Side-chain replacements in a nanobody designed against a Microvirga DUF6894 protein

A histidine in a loop, set among leucines and acidic side chains, marks the site considered here on a DUF6894 domain-containing protein from Microvirga. The site also takes in strand residues and one face of a helix. Every structure and binding outcome described here is a computational prediction, and none has been measured.

Target sequence: MPRFYLDLFLGSQSNLDEEGHEIGSLRAVEIEALRTAGELARDRLFTMREANAEDIRVEVKDEHRRPILTVTISIRVDRSGQRS

Starting nanobody: AVQLQASGGGFVQPGGSLRLSCAASGFNSFILYMGWFRQAPGKEREFVSAIRVADGDTYYADSVKGRFTISRDNSKNTVYLQMNSLRAEDTATYYCAALTAFSFSRSPRGGYNYWGQGTQVTVSS

The predicted pose of the binder on its target:
């Protein structure tokens, strides 16, 4: 089964996937990268301190550690600060 | 790397209480859950409780529901397990664990990436 590496980025924070994951196809790893990015995005909503949150990026590398796709999620909060 | 230190184990009578603590260092934004597992001699390690770090949602094994309470302090670096109404069958080594976004299971009940040293809980008369 092919091994893929999913590196995670949140602003200046990064976590490089040293062990990798055995995933059966490119489509499967794309789905997992989307799900990983979504989990980080969900959690980001509870911890955001700035209006302009940094992007969440998941970079997928193949078994030779070559980048093959990137998932990016951008979160923007428009606050209704006007008095009614 | 996340490092976890569990403490607070000890000897207690049936019906008694103990509070376990799990101090985390190297904590980062990629941790999704912190949880407690236990293992009695000759048995498999089993899920006890977990808390979702970002929102505080909690999860419990059926065997401890209503008796154990997991919580996290304001610093976000320490998780507690309050164990009330303890029974002999709660006797085990208790392990603190952290589940990161690298785990594809994303279940509060399994697939944890980092594990602390155990702390012994013994419930006996």
């Amino acid at each position: 089964m092919p091994r893929f590496y999913l590196d995670l980025f949140l602003g200046s924070q990064s976590n490089l996937d040293e062990e990798g994951h055995e995933i059966g196809s490119l489509r499967a790893v794309e789905i997992e990268a989307l799900r990983t990015a979504g989990e980080l995005a969900r959690d980001r909503l509870f911890t955001m301190r700035e209006a302009n949150a940094e992007d969440i990026r998941v970079e997928v590398k193949d078994e030779h550690r070559r980048p093959i796709l990137t998932v990016t999620i951008s979160i923007r909060v428009d606050r209704s600060g006007q008095r009614s | 790397a996340v490092q976890l230190q569990a403490s607070g184990g000890g000897f207690v009578q049936p019906g008694g209480s103990l509070r376990l603590s799990c101090a985390a260092s190297g904590f980062n934004s990629f941790i999704l859950y912190m949880g407690w597992f236990r293992q009695a001699p000759g048995k498999e390690r089993e899920f006890v409780s977990a808390i979702r770090v970002a929102d505080g949602d909690t999860y419990y094994a059926d065997s401890v529901k209503g008796r154990f309470t997991i919580s996290r302090d304001n610093s976000k670096n320490t998780v507690y397990l309050q164990m009330n109404s303890l029974r002999a069958e709660d006797t085990a080594t208790y392990y603190c664990a952290a589940l990161t976004a690298f785990s594809f299971s994303r279940s509060p009940r399994g697939g944890y990436n980092y594990w602390g040293q155990g702390t012994q809980v013994t419930v006996s008369s």

Residues are numbered sequentially along each chain, not by an antibody scheme. Replaced residues always belong to the binder, and their contact partners to the target. Each candidate is made from the best design so far, the incumbent, and compared with it.

The first candidate carries F104I in CDR3, where the phenylalanine rests against target L6, H21, I23 and E32. We would expect weaker binding than the starting design's. No reliable pose emerges, but isoleucine, which branches close to the backbone, may fit this patch poorly.

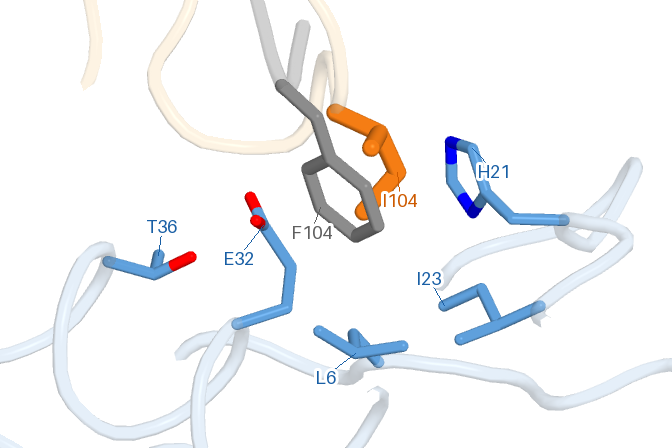
F104I near target L6, H21, I23 and E32, with the old side chain gray, the new one orange and target residues blue. The close-ups each come from a single predicted structure, whose polar contacts are dashed; some don't hold up in repeat predictions, and the text doesn't count them.

The next pairs D55W with F104K. D55, in CDR2, forms a salt bridge with target R42 and touches F46, while F104 covers the patch around I23. This candidate is predicted to bind far more loosely, and its placement is uncertain. Losing the salt bridge and bringing a charge to nonpolar side chains could both contribute.

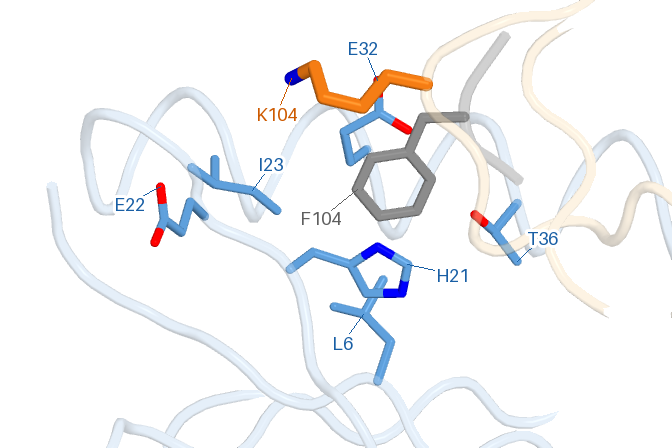
F104K beside target L6, H21, I23 and E32.

A101G removes a CDR3 methyl group that lies against target L40. Predicted affinity worsens greatly, with no dependable pose. Glycine probably gives up a snug hydrophobic contact, and it may also make the loop too flexible.

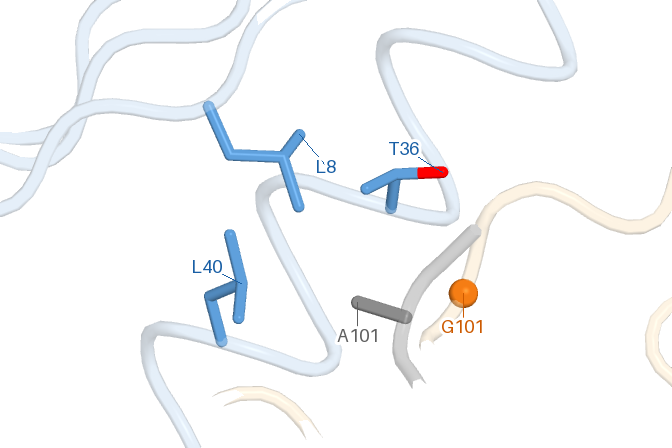
A101G with target L8, T36 and L40.

F30H alters the CDR1 ring that nestles among target L8, L10, Q13, S14, N15 and L40. Against the incumbent, modelled binding is far worse. The new contacts are unresolved, but the smaller, more polar histidine is plausibly a poor partner for the clustered leucines.

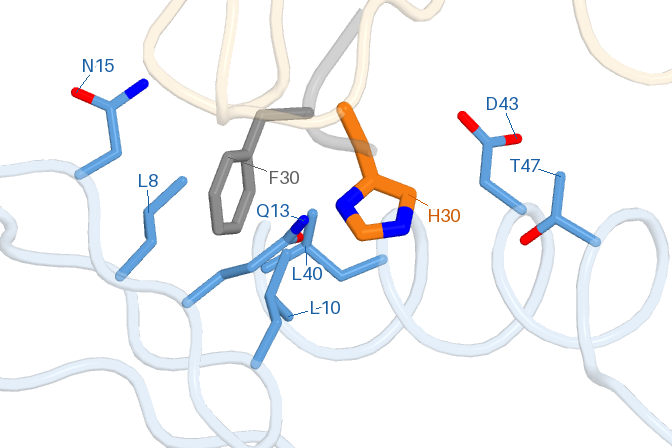
F30H among target L8, L10, Q13, N15 and L40.

F30D and F104I together replace the rings facing the target's leucine cluster and its I23 patch. Computed affinity is sharply down, and the binder cannot be placed with confidence. Since F104I alone costs less, the charge introduced among the leucines probably adds a penalty of its own.

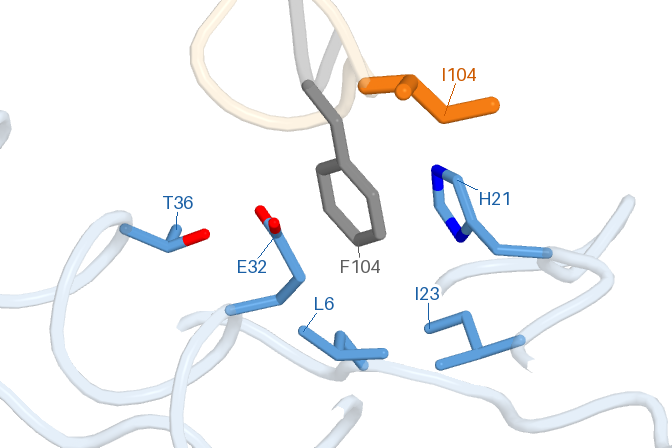
F104I near target L6, H21, I23 and E32, with the variant laid onto the earlier design's pose.

R52K, F102M, F104V and R106A come as a set. R52 forms salt bridges with target E39 and D43, F102 touches L8, N15, D17 and H21, and F104 covers the I23 patch. R106 lies along the helix, pairing with E32 and hydrogen bonding to T36. For this variant we would expect much weaker binding. No trustworthy pose results; shedding aromatic surface and arginine contacts at once may explain the loss.

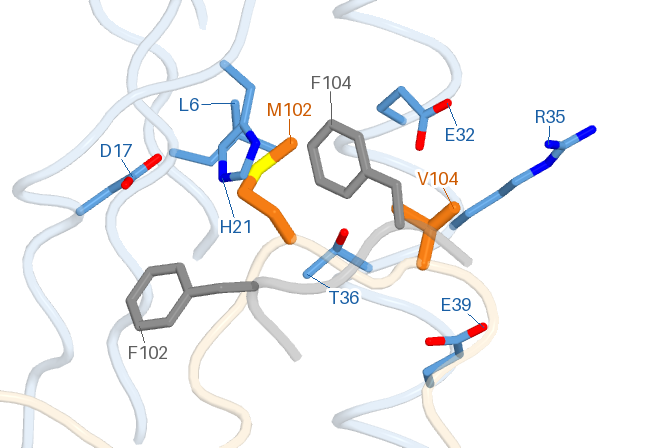
F102M and F104V with target L6, D17, H21 and E32.

F102R replaces the ring that touches target L8, N15, D17 and H21, at a position whose backbone also hydrogen bonds to H21. The binder is predicted to hold the target more tightly, and this candidate becomes the incumbent. Arginine keeps the backbone bond, adds a salt bridge with D17, and hydrogen bonds to the N15 side chain and the backbones of N15 and L16. It likely satisfies polar groups that phenylalanine could only cover.

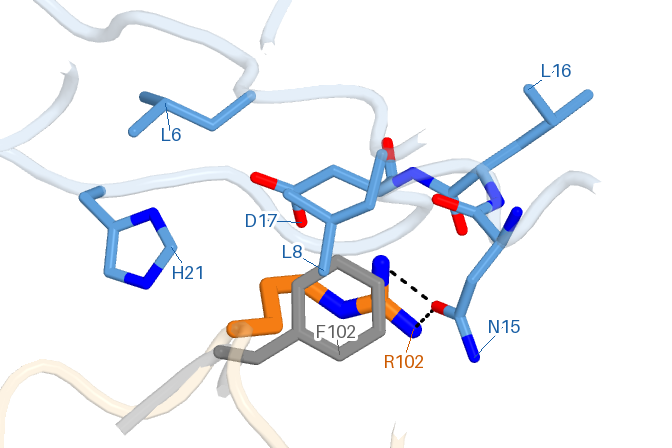
F102R with target N15, L16, D17 and H21.

The next candidate combines S29Y, F30W, R102Q and F104K. S29 grazes target L10 and Q13, F30 occupies the leucine cluster, R102 pairs with D17, and F104 covers the I23 patch. Predicted affinity worsens. Y29 leans on L10, W30 keeps the old ring's partners, and binder L32 gains contact with target E39. However, Q102 retains hydrogen bonds without the salt bridge, and K104 touches only H21. These CDR3 losses may outweigh the added CDR1 contacts.

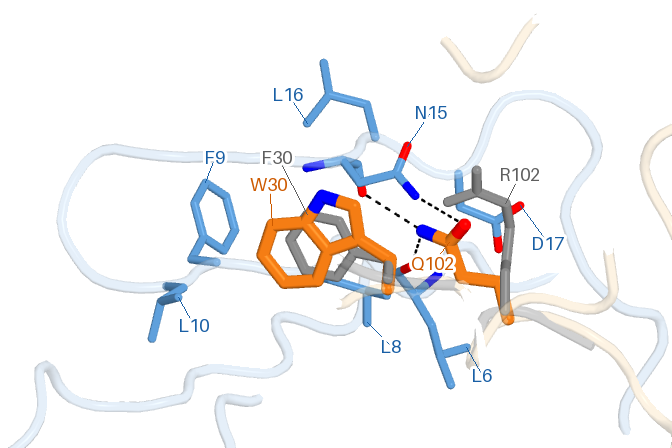
F30W and R102Q near target L8, L10, N15 and D17.

D55S and T100S change a residue that now touches only target F46 and another with no persistent target contact. Relative to the incumbent, modelled binding is better, and both replacements are carried forward. S55 still meets F46, and S100 still has no steady partner, so the contacts do not explain the gain. A neutral side chain may be easier to bury against F46, but neither replacement is tested alone.

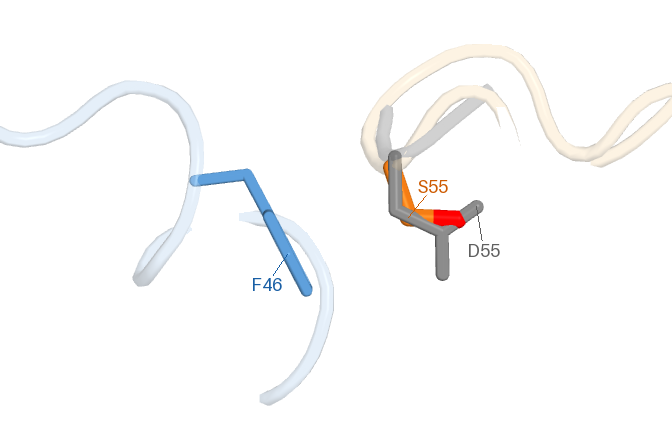
D55S beside target F46.

N28V, L32N, R52N and R102K follow. N28 brushes target N15, L32 rests on E39, R52 bridges to E39 and D43, and R102 engages N15 and D17. Computed affinity drops steeply, leaving no credible pose. Asparagine cannot reproduce the salt bridges of R52, and lysine offers fewer hydrogen bonds than arginine, so either change might contribute.

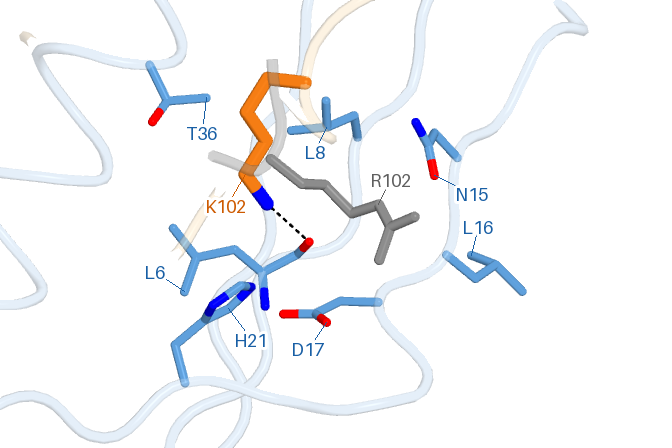
R102K with target L8, N15, D17 and H21.

Another candidate carries S29L, R102F, F104L and R109Y. S29 hydrogen bonds to target Q13, R102 engages N15, D17 and H21, F104 meets H21, I23 and E32, and R109 has no steady partner. We would expect binding to be much weaker than the incumbent's. L29 and F102 make packing contacts without the former polar bonds. L104 leaves I23 but gains a backbone hydrogen bond to R35, and binder A101 loses target L40. The return to phenylalanine at 102 is a likely contributor, given the earlier single replacement.

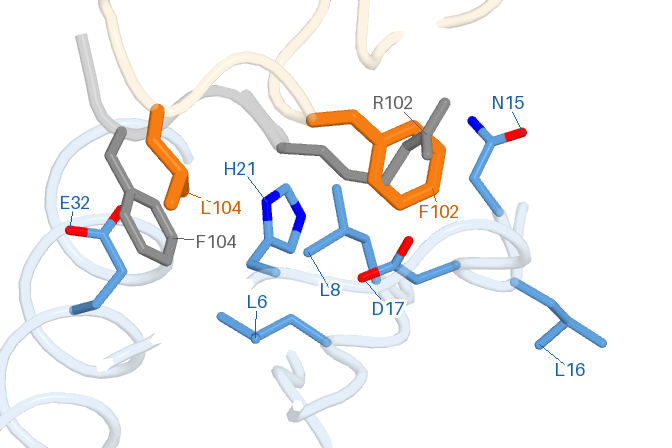
R102F and F104L near target N15, D17, H21 and E32.

F30L, R102Y, F104I and R106H alter the residues facing, respectively, the target's leucine cluster, D17, the I23 patch, and T36 and E39 on the helix. This binder is predicted to attach far more loosely. L30 touches only N15, and I104 scarcely reaches E32. Y102 bonds to the N15 backbone but has no charge for D17, while H106 lies on R35 and E39 without bonding to T36. A new bond from binder R52 to the target E39 backbone apparently cannot offset these losses.

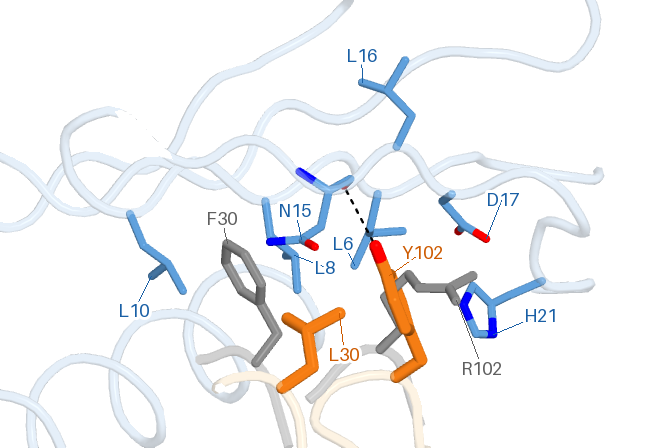
R102Y and F30L with target L8, L10, N15 and D17.

F104R and R106D replace the ring on target H21, I23 and E32 and the arginine that contacts T36 and E39. Predicted affinity worsens markedly, and the pose is unresolved. Aspartate at 106 may be repelled by target E32 and E39, and arginine at 104 may suit I23 poorly.

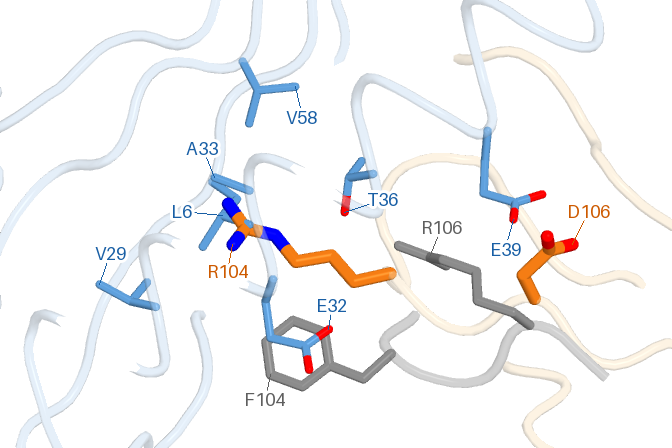
F104R and R106D near target E32, T36 and E39, with the variant laid onto the earlier design's pose.

In the set I31P, S100T, R102Y and R109Y, only R102 starts with steady target contacts, including its salt bridge to D17. Compared with the incumbent, modelled binding is far worse. No reliable contacts can be read, but tyrosine removes the charge at 102, and proline could distort CDR1 next to binder F30.

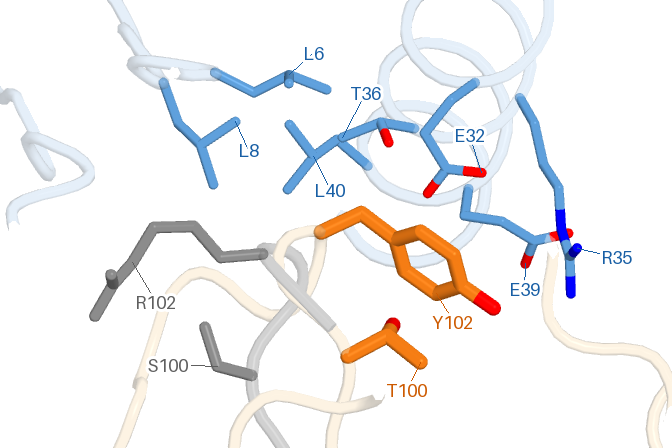
R102Y and S100T with target L6, L8, T36 and L40.

S29N, V53P, F104L and S105V arrive together. S29 hydrogen bonds to target Q13 and F104 meets H21, I23 and E32, whereas V53 and S105 have no lasting contacts. Computed affinity is up, and the candidate becomes the incumbent. N29 and L104 keep the same partners, and P53 and V105 gain none. Elsewhere, binder R52 adds a hydrogen bond to the target E39 backbone, and binder D57 forms a salt bridge with target R42. Proline may help position CDR2, although no single replacement can be credited.

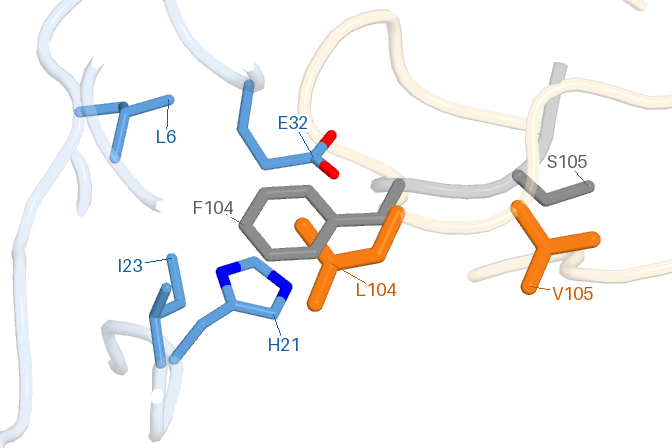
F104L and S105V near target L6, H21, I23 and E32.

F30R, L32I, S55R and R102E change the residues on the target's leucine cluster, E39, F46 and D17, respectively. For this variant we would expect far weaker binding. The binder adopts a different pose, in which R30 pairs with E39 and D43 close to the like-charged R42, R55 pairs with E32 and E39, I32 skims D43, and E102 has no steady contact. A charge among the leucines and an acid facing D17 probably disfavor the original arrangement, and the new salt bridges do not appear to compensate.

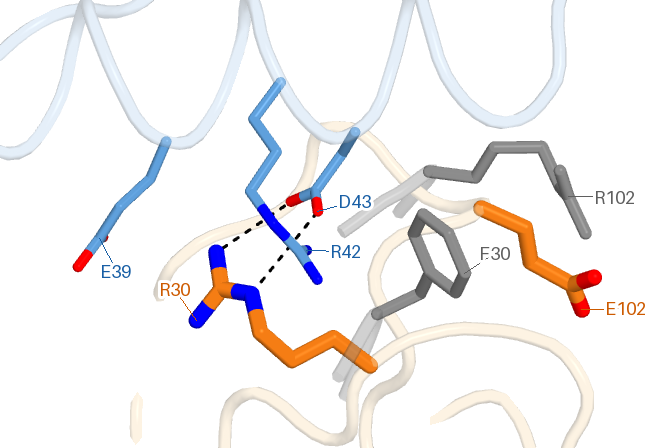
F30R and R102E with target E39, R42 and D43, and the old binder laid onto the new pose.

The best design overall carries S29N, V53P, D55S, T100S, F102R, F104L and S105V. It is predicted to bind far better than the starting nanobody, with moderate confidence in its interface.

Final nanobody: AVQLQASGGGFVQPGGSLRLSCAASGFNNFILYMGWFRQAPGKEREFVSAIRPASGDTYYADSVKGRFTISRDNSKNTVYLQMNSLRAEDTATYYCAALSARSLVRSPRGGYNYWGQGTQVTVSS

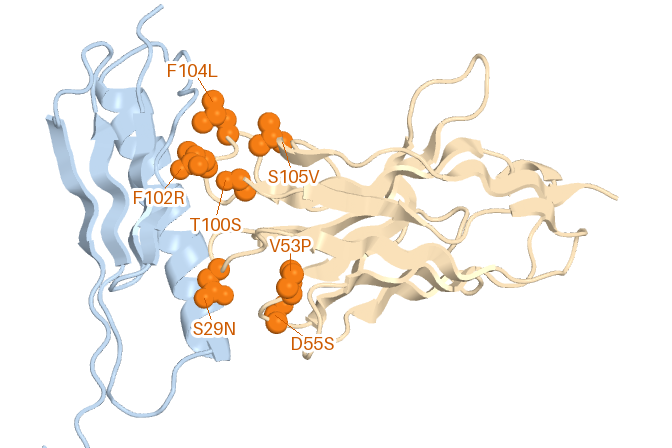
The final complex, with the target pale blue, the binder pale orange and side chains that differ from the start as orange spheres.

The predictions favor a binder with a nonpolar aromatic ring at position 30, facing target L8, L10 and L40, and alanine rather than glycine at 101. At 102 they favor arginine, which can pair with target D17 while hydrogen bonding around N15; it is the only replacement shown to help on its own. Position 104 accommodates phenylalanine or, in the final combination, leucine against target H21 and I23, whereas isoleucine fares worse.

Along the target helix, the favored design pairs binder R52 with E39 and D43, binder R106 with E32, and binder D57 with R42, while binder S55 rests on F46, though none of these is tested separately. The predictions argue against histidine or a charged residue at 30 and, less directly because the replacements come in groups, against a charge at 104 or the loss of arginine at 52 or 106.